# Substitutions in a minibinder against an alphaproteobacterial cytosolic protein

The binder covered a surface formed by several loops and neighbouring helical segments of its target, a cytosolic protein from Alphaproteobacteria. The binder was a 70-residue miniprotein with two helices and a C-terminal tail. Every structure and every effect on binding described here was computed, not measured.

Target sequence, possibly one domain of the protein: MSPAPLYTIGYEKTAQRDVIEALLQTGVKTLIDVRDRPLSRRAGFSKTILANSLAEHGISYVHLRPLGTPPEGREANKRRDWPRFWSIVDEKLITPEAEMALQQAATLAGQAPCCLLCYETDPHICHRLRVGEVLQKRHGFQMHHLFATGIAS

Starting binder sequence: SLSPAELERLRREFKALFEALLEEYDRIVAKYGANVMGPAGKAEQVALDRKVAELIALYPDVFGEDEEPF

In silico complex, binder last:
């Protein structure tokens, strides 16, 4: 029996329609937004607009803000200070509120296919990688990274 | 005018206005704490998202390309 999937996606350099199409083609039923600040200069990716568009396609939206990178972590990421970035992310993810959010994510992903959302195209420079790794290790999900850049698979 | 200097000025203006909206989000979270997902907190987030959409509409193709959402 194969482990349940857990998807991730970044919306950098994408259109909302391409992200939604990737979710539909994969069978994702819930998008889990792990941004600390769910606002975007990229059209269609601020929280309310994104949630409404997803609902039109039968995809649920859940914002788990405690899984987001705190301000110092975002600063470290911009400076490419990777040791500091990952240290801050790891410290955030062991907080009580993050532990509750991780349990909620695991419950959602156990009920239907879920996808974690953040900005960066490359998951290896985004905190969503660590969130997915924790969920995989603790709950046995198999993590898969999706890309909505218009490149055929 | 669409001179490079005017485009850069508009880009700086958009960035400053968008950062103010990000700060407004932080204030909403601080105001409601654990209750941010309650009806009043959700209503303020909806209103804020409307302000973001309005700002983007005022700066369409010039200021939608580079983002730092976190």
């Amino acid at each position: 029996m194969s482990p349940a999937p857990l998807y991730t996606i970044g919306y950098e350099k994408t259109a909302q329609r391409d992200v939604i199409e990737a979710l539909l083609q994969t069978g994702v039923k819930t998008l889990i937004d792990v941004r600390d600040r769910p606002l975007s200069r990229r059209a269609g990716f601020s929280k309310t607009i994104l949630a409404n568009s997803l609902a039109e396609h039968g995809i649920s939206y859940v914002h788990l803000r405690p899984l987001g990178t705190p301000p110092e972590g975002r600063e470290a990421n911009k400076r490419r200070d990777w040791p500091r970035f990952w240290s801050i992310v790891d410290e955030k993810l062991i907080t009580p509120e993050a532990e509750m959010a991780l349990q909620q994510a695991a419950t959602l992903a156990g009920q239907a296919p879920c996808c974690l959302l953040c900005y960066e195209t490359d998951p290896h420079i985004c905190h969503r990688l660590r969130v997915g790794e924790v969920l995989q290790k603790r709950h046995g999900f198999q993590m898969h990274h999706l890309f909505a850049t218009g490149i055929a698979s | 005018s669409l001179s490079p200097a005017e485009l850069e000025r508009l880009r700086r203006e958009f960035k400053a206005l968008f950062e103010a909206l990000l700060e407004e989000y932080d204030r909403i979270v601080a105001k409601y704490g654990a209750n941010v997902m309650g009806p009043a907190g959700k209503a303020e987030q909806v209103a804020l998202d409307r302000k973001v959409a309005e700002l983007i509409a005022l700066y369409p193709d010039v200021f939608g390309e580079d983002e730092e959402p976190f």

Each variant was made from, and compared with, the best design up to that point, called the parent sequence. All substitutions were in the binder.

## 1. Position 63

The first variant had alanine in place of Phe63, a tail residue that only grazed the target's Arg41. Predicted affinity increased greatly, and this became the parent sequence. The backbones of binder Val62 and Ala63 now hydrogen-bonded to Arg41, and that of Gly64 to target Arg42, while binder Ile56 reached target Ala43. Removing the ring probably let the tail's main chain approach the arginines.

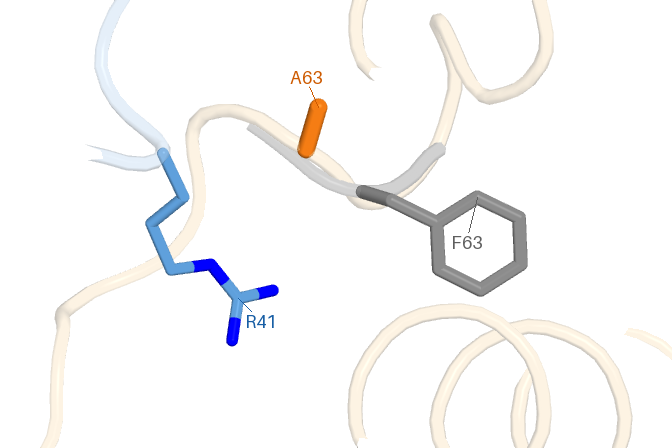
Alanine (new, orange) is shown in place of Phe63 (old, gray), with target Arg41 in blue. Throughout, dashed lines are the polar contacts of just the one model drawn; some don't hold up in repeat predictions, and the text doesn't count them.

## 2. Position 25

Lysine was put in place of Tyr25, which lay in the first helix against the target's Arg37, Pro38, Leu39 and Arg65. A large decrease in predicted affinity followed. Lysine kept only the Pro38 contact. A flexible cation was presumably a poor stand-in for a broad ring among arginines.

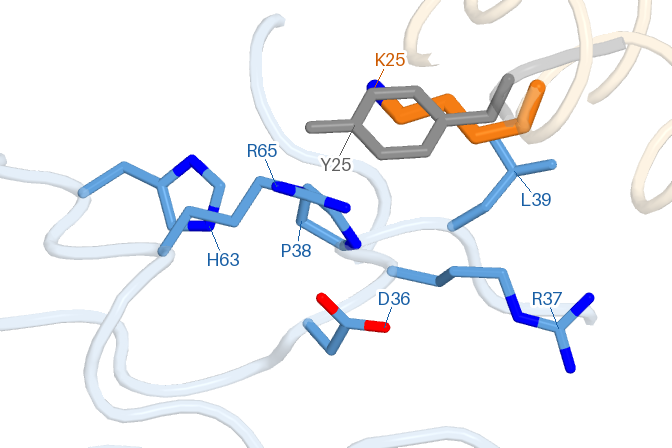
Lysine replaces Tyr25 near target Arg37, Pro38, Leu39 and Arg65.

## 3. Position 14

This variant carried aspartate in place of Phe14, a first-helix residue resting on the target's Arg41. Predicted affinity was essentially unchanged, and the parent sequence stayed. Aspartate formed a salt bridge with Arg41, but that arginine's hydrogen bonds to the backbone of binder Val62 and Ala63 disappeared, so gain and loss may have cancelled.

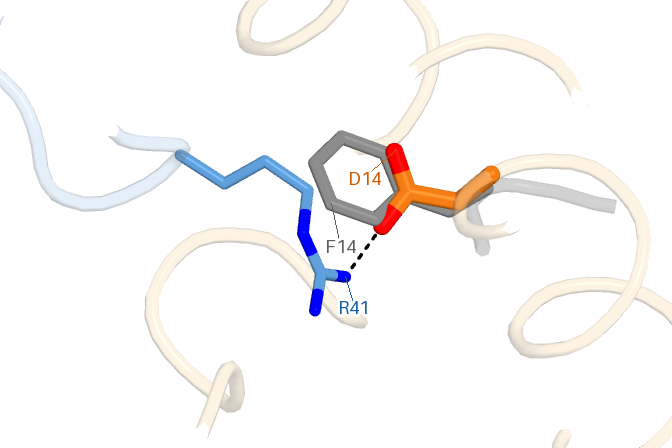
Aspartate replaces Phe14 beside target Arg41.

## 4. Positions 14 and 63

Tryptophan in place of Phe14 came with aspartate in place of Ala63. Both old residues engaged the target's Arg41, through ring and backbone respectively. Predicted affinity decreased sharply. Tryptophan still lay against Arg41, but Asp63 hardly reached it, and binder Val62 lost its backbone bond. The tail may have been displaced by either substitution.

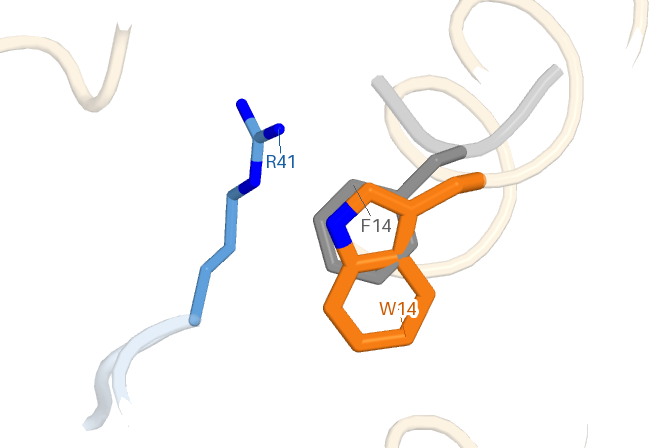
Tryptophan replaces Phe14 beside target Arg41.

## 5. Positions 18 and 26

The first helix received valine in place of Phe18, which covered the target's Leu39, Ser40 and Arg41, and phenylalanine in place of Asp26, which formed a salt bridge with target Arg37. Predicted affinity decreased greatly, and the binder could not be placed reliably on the target. Losing the ring, the charge pair or both could have been responsible.

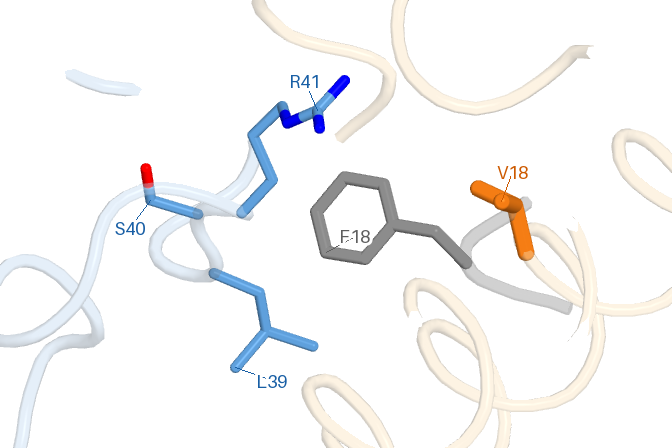
Valine replaces Phe18, with target Leu39, Ser40 and Arg41 shown.

## 6. Position 53

In the second helix, methionine was tried in place of Ala53, which just brushed the target's Ile49. Predicted affinity held about level, and the substitution was not kept. The longer side chain did settle against Ile49, but perhaps gained too little to offset its lost flexibility.

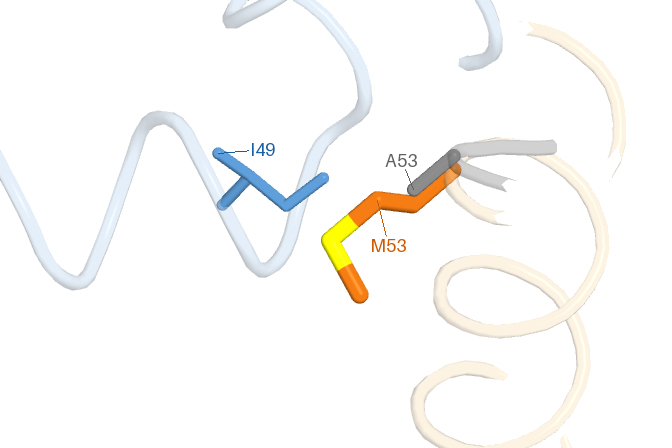
Methionine replaces Ala53 beside target Ile49.

## 7. Position 25

Leucine went in place of Tyr25, whose side chain spanned the target's Arg37, Pro38, Leu39 and Arg65. Predicted affinity decreased. Leucine retained Arg37 and Leu39 but missed the others. The penalty was milder than with lysine, suggesting that a hydrophobic side chain did part of the ring's job.

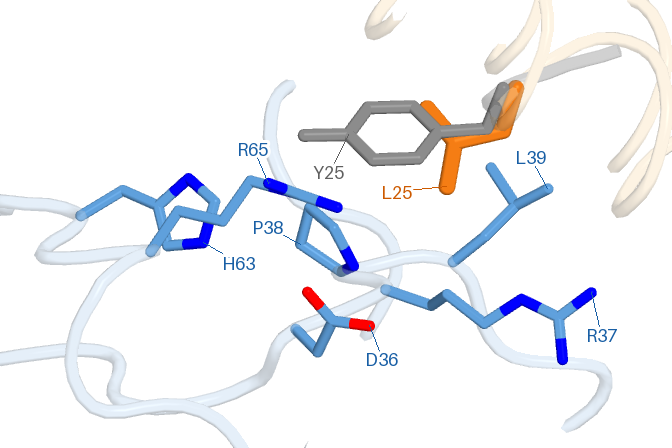
Leucine replaces Tyr25 near target Arg37, Pro38, Leu39 and Arg65.

## 8. Position 18

Here the substitution was asparagine in place of Phe18, the ring lying over the target's Leu39, Ser40 and Arg41. The decrease in predicted affinity was large. Asparagine made no lasting contact with the target, and was probably too short and polar to cover this loop.

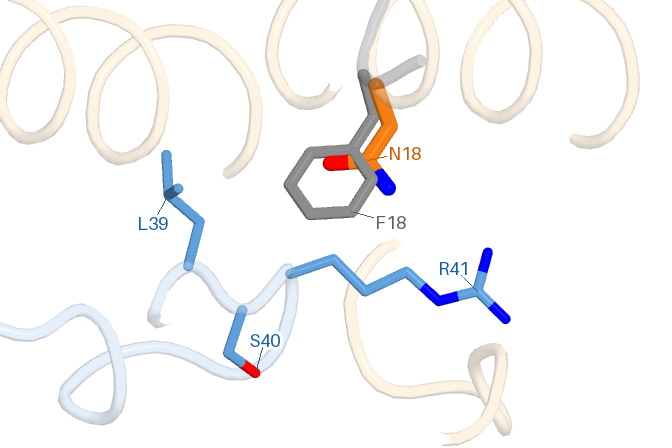
Asparagine replaces Phe18, with target Leu39, Ser40 and Arg41 shown.

## 9. Positions 49 and 63

Leucine was introduced in place of both Asp49 and Ala63. From the second helix, Asp49 touched the target's Ser46 and hydrogen-bonded to the side chain and backbone of its Thr48; the Ala63 backbone bonded to target Arg41. The pair decreased predicted affinity. Leu63 preserved its backbone bond, although binder Val62 did not, and Leu49 merely leaned on target Lys47. Losing the Thr48 bonds was a plausible cause, but was not tested alone.

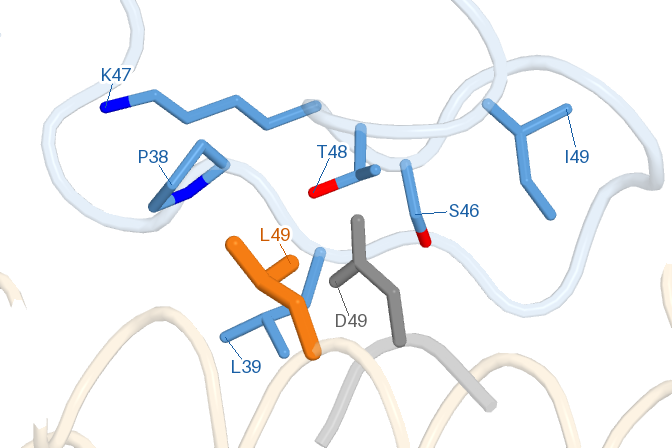
Leucine replaces Asp49 near target Ser46, Lys47 and Thr48.

## 10. Position 56

Glutamate stood in place of Ile56, a second-helix residue nestled against the target's Arg41 and Ala43. Predicted affinity decreased steeply. Glutamate only skimmed the loop, and binder Val62 and Ala63 lost their bonds to Arg41. Despite the nearby positive charge, this spot appeared to need nonpolar packing.

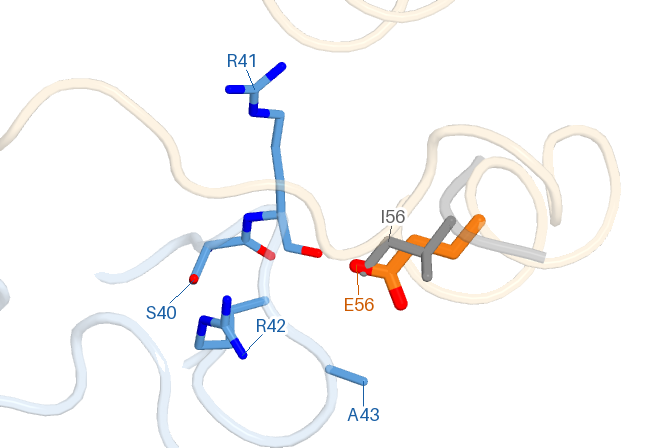
Glutamate replaces Ile56 near target Ser40, Arg41, Arg42 and Ala43.

## 11. Positions 25 and 70

This variant combined valine in place of Tyr25, which contacted the target's Arg37, Pro38, Leu39 and Arg65, with tyrosine in place of the terminal Phe70, which rested on target Tyr119. The result was a decrease in predicted affinity. Valine lost Pro38 and Arg65, while Tyr70 made only glancing contacts. The resemblance to leucine at position 25 pointed toward the missing ring, without excluding an effect of the tail.

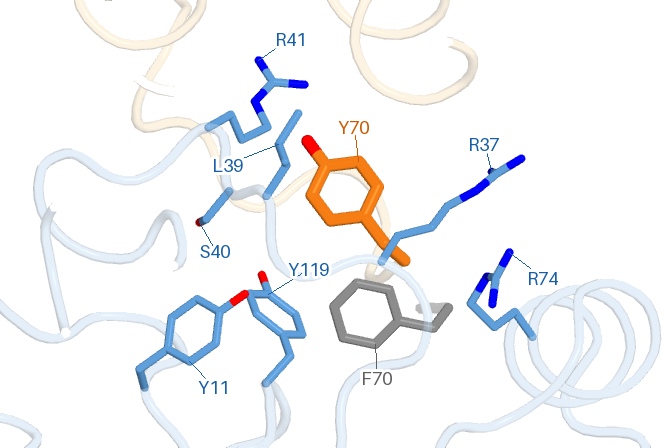
Tyrosine replaces Phe70, with target Leu39, Ser40, Arg41, Arg74 and Tyr119 shown.

## 12. Position 49

Glutamate was put in place of Asp49, the hydrogen-bonding partner of the target's Thr48. Predicted affinity scarcely moved, so aspartate stayed. Glutamate maintained the Thr48 bonds and also reached target Leu39 and Lys47, although binder Gln45 lost its bond to Lys47. The carboxylate seemed to matter more than its exact reach.

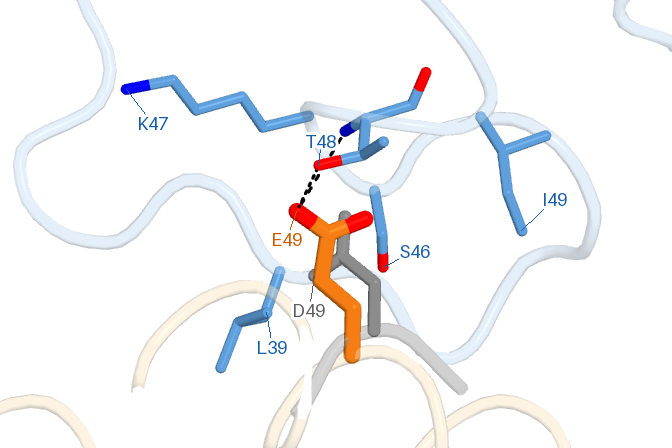
Glutamate replaces Asp49 near target Leu39, Ser46, Lys47 and Thr48.

## 13. Positions 25 and 63

Proline in place of Tyr25 was paired with tryptophan in place of Ala63. The tyrosine had lain across the target's Arg37, Pro38, Leu39 and Arg65, and the alanine backbone had bonded to target Arg41. Predicted affinity decreased greatly, and no dependable bound arrangement emerged. Proline may have disrupted the first helix, and tryptophan may have crowded the tail.

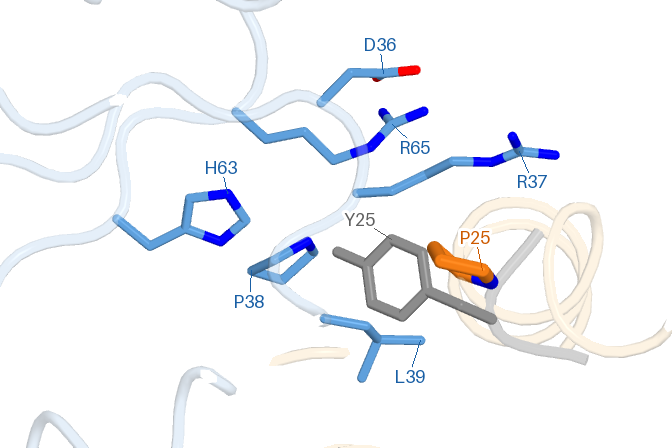
Proline replaces Tyr25 near target Arg37, Pro38, Leu39 and Arg65, with the variant laid onto the parent's pose.

## 14. Position 22

Phenylalanine was tried in place of Leu22, which sat in the first helix against the target's Arg37 and Leu39. This decreased predicted affinity. The ring touched the same residues, but binder Tyr25 lost contact with Leu39, hinting that the extra bulk nudged its neighbour aside.

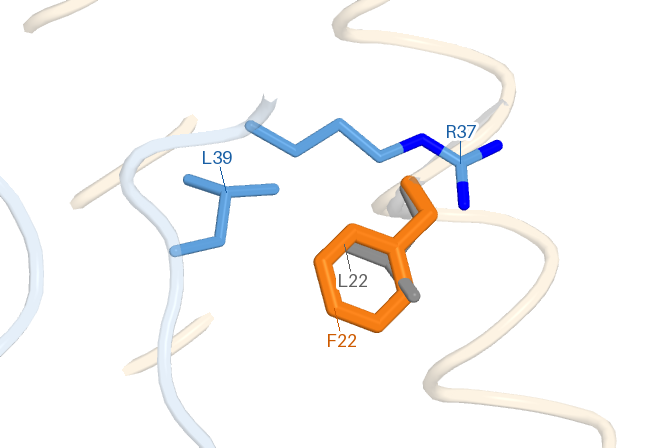
Phenylalanine replaces Leu22 beside target Arg37 and Leu39.

## 15. Position 64

The tail received glutamate in place of Gly64, whose backbone hydrogen-bonded to the target's Arg42. Predicted affinity remained much the same, and glycine was retained. Glutamate kept that bond, lay along Arg42 and bonded to the backbone of target Ala43. The contacts did not explain why these additions brought no benefit.

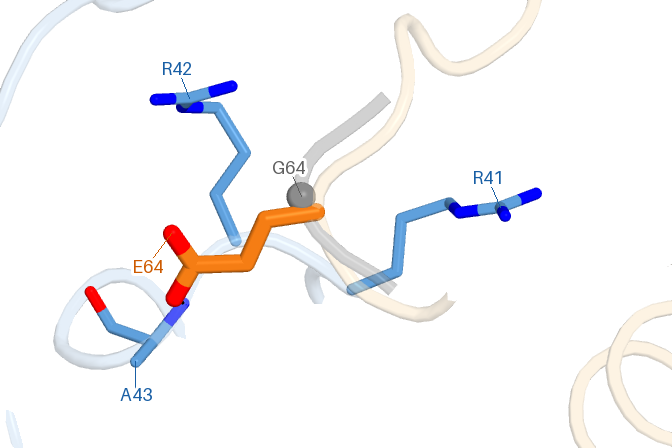
Glutamate replaces Gly64 near target Arg41, Arg42 and Ala43.

## 16. Positions 42 and 70

Leucine went in place of Lys42, a second-helix residue with no consistent target contact, and glutamine in place of Phe70, which rested on the target's Tyr119. Predicted affinity increased, and both substitutions entered the parent sequence. Leu42 only grazed target Lys47, whereas Gln70 met target Arg37 and bonded through its backbone to target Arg74. Either the repositioned tail or the removal of a positive charge near Lys47 could have helped.

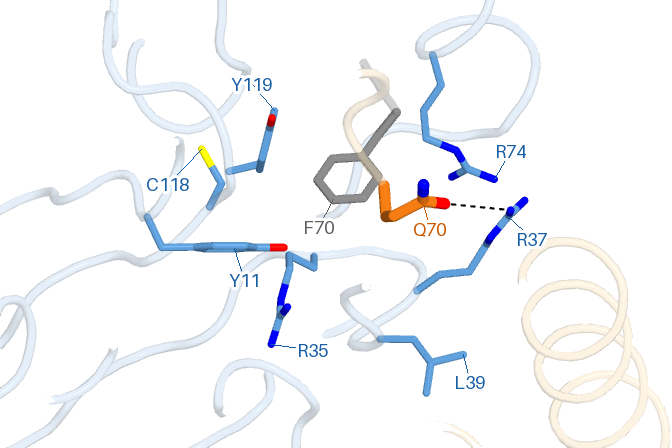
Glutamine replaces Phe70, with target Arg37, Arg74 and Tyr119 shown.

## 17. Position 67

Valine was put in place of Glu67, a tail residue then in faint contact with the target's Tyr119. There was no appreciable change in predicted affinity, and valine was not carried forward. It settled against target Arg41 while other tail contacts came and went, suggesting that this stretch could adopt comparable arrangements.

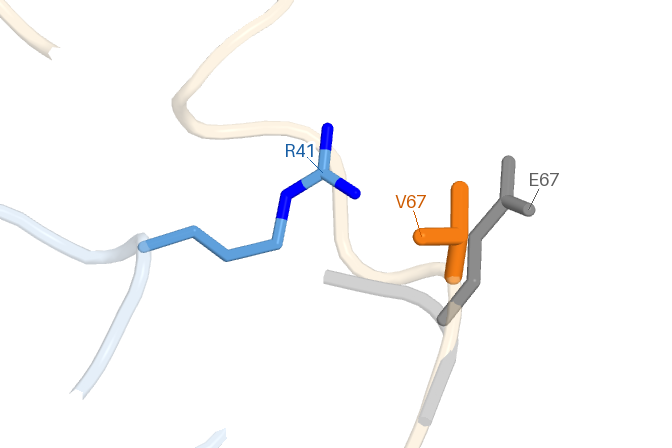
Valine replaces Glu67 beside target Arg41.

## 18. Positions 49 and 56

This variant had glutamate in place of Asp49, which bonded to the target's Thr48 and Lys47, and phenylalanine in place of Ile56, which touched target Arg41 and Ala43. Predicted affinity showed a large decrease. The Thr48 bonds survived and Phe56 kept isoleucine's partners, but binder Gln45, Val46 and Val62 lost contacts. Since glutamate alone had been tolerated in an earlier parent sequence, the bulky ring, or the combination, was the likelier cause.

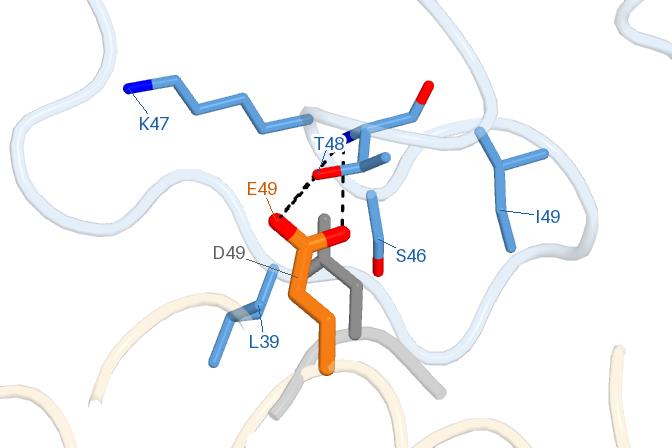
Glutamate replaces Asp49 near target Leu39, Lys47 and Thr48.

## 19. Position 37

Aspartate was introduced in place of Met37, which lay in the loop between the helices and touched the target's His63. Predicted affinity increased, and the substitution was kept. Asp37 formed a salt bridge with target Lys47, against which binder Gln45 now also packed. A complementary charge probably suited this basic patch better than methionine had.

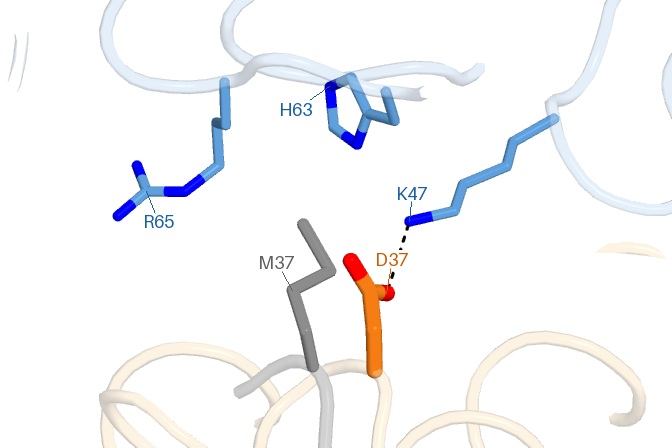
Aspartate replaces Met37 near target Lys47, His63 and Arg65.

## The resulting design

Variant 19 was the best overall, with a predicted affinity far above that of the start. It carried aspartate in place of Met37, leucine in place of Lys42, alanine in place of Phe63 and glutamine in place of Phe70.

Final binder sequence: SLSPAELERLRREFKALFEALLEEYDRIVAKYGANVDGPAGLAEQVALDRKVAELIALYPDVAGEDEEPQ

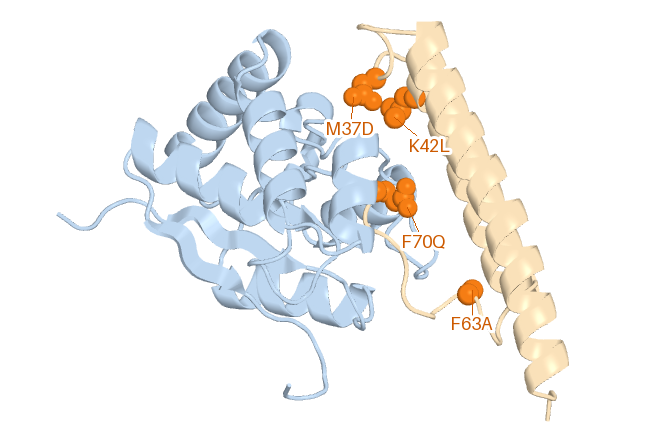
The final complex is shown with the target in pale blue, the binder in pale orange and the side chains that differ from the start as orange spheres.

## What this target wants from a binder

The predictions favored close hydrophobic cover of the target loop from Arg37 to Ala43. On the binder, that meant aromatic rings at Phe18 and Tyr25 and medium-sized aliphatic side chains at Leu22 and Ile56. A small residue at position 63 was strongly favored, apparently because it let the tail's backbone hydrogen-bond to the target's Arg41 and Arg42.

Around that core, the predictions favored acidic residues with specific partners: aspartate or glutamate at binder position 49 for target Thr48, and aspartate at position 37 for target Lys47. Binder Asp26 paired with target Arg37, although it was never changed alone. Leu42 and Gln70 were favored as a pair, while binder positions 14, 53, 64 and 67 each tolerated a single substitution without clear gain.

The changes to avoid, according to the predictions, were giving up the rings at 18 or 25, putting phenylalanine at 22, and placing a carboxylate, or probably a ring, at 56. Although the target surface was rich in positive charge, an added acid or an extra contact did not by itself raise predicted affinity, and each had to be weighed against the interactions it displaced.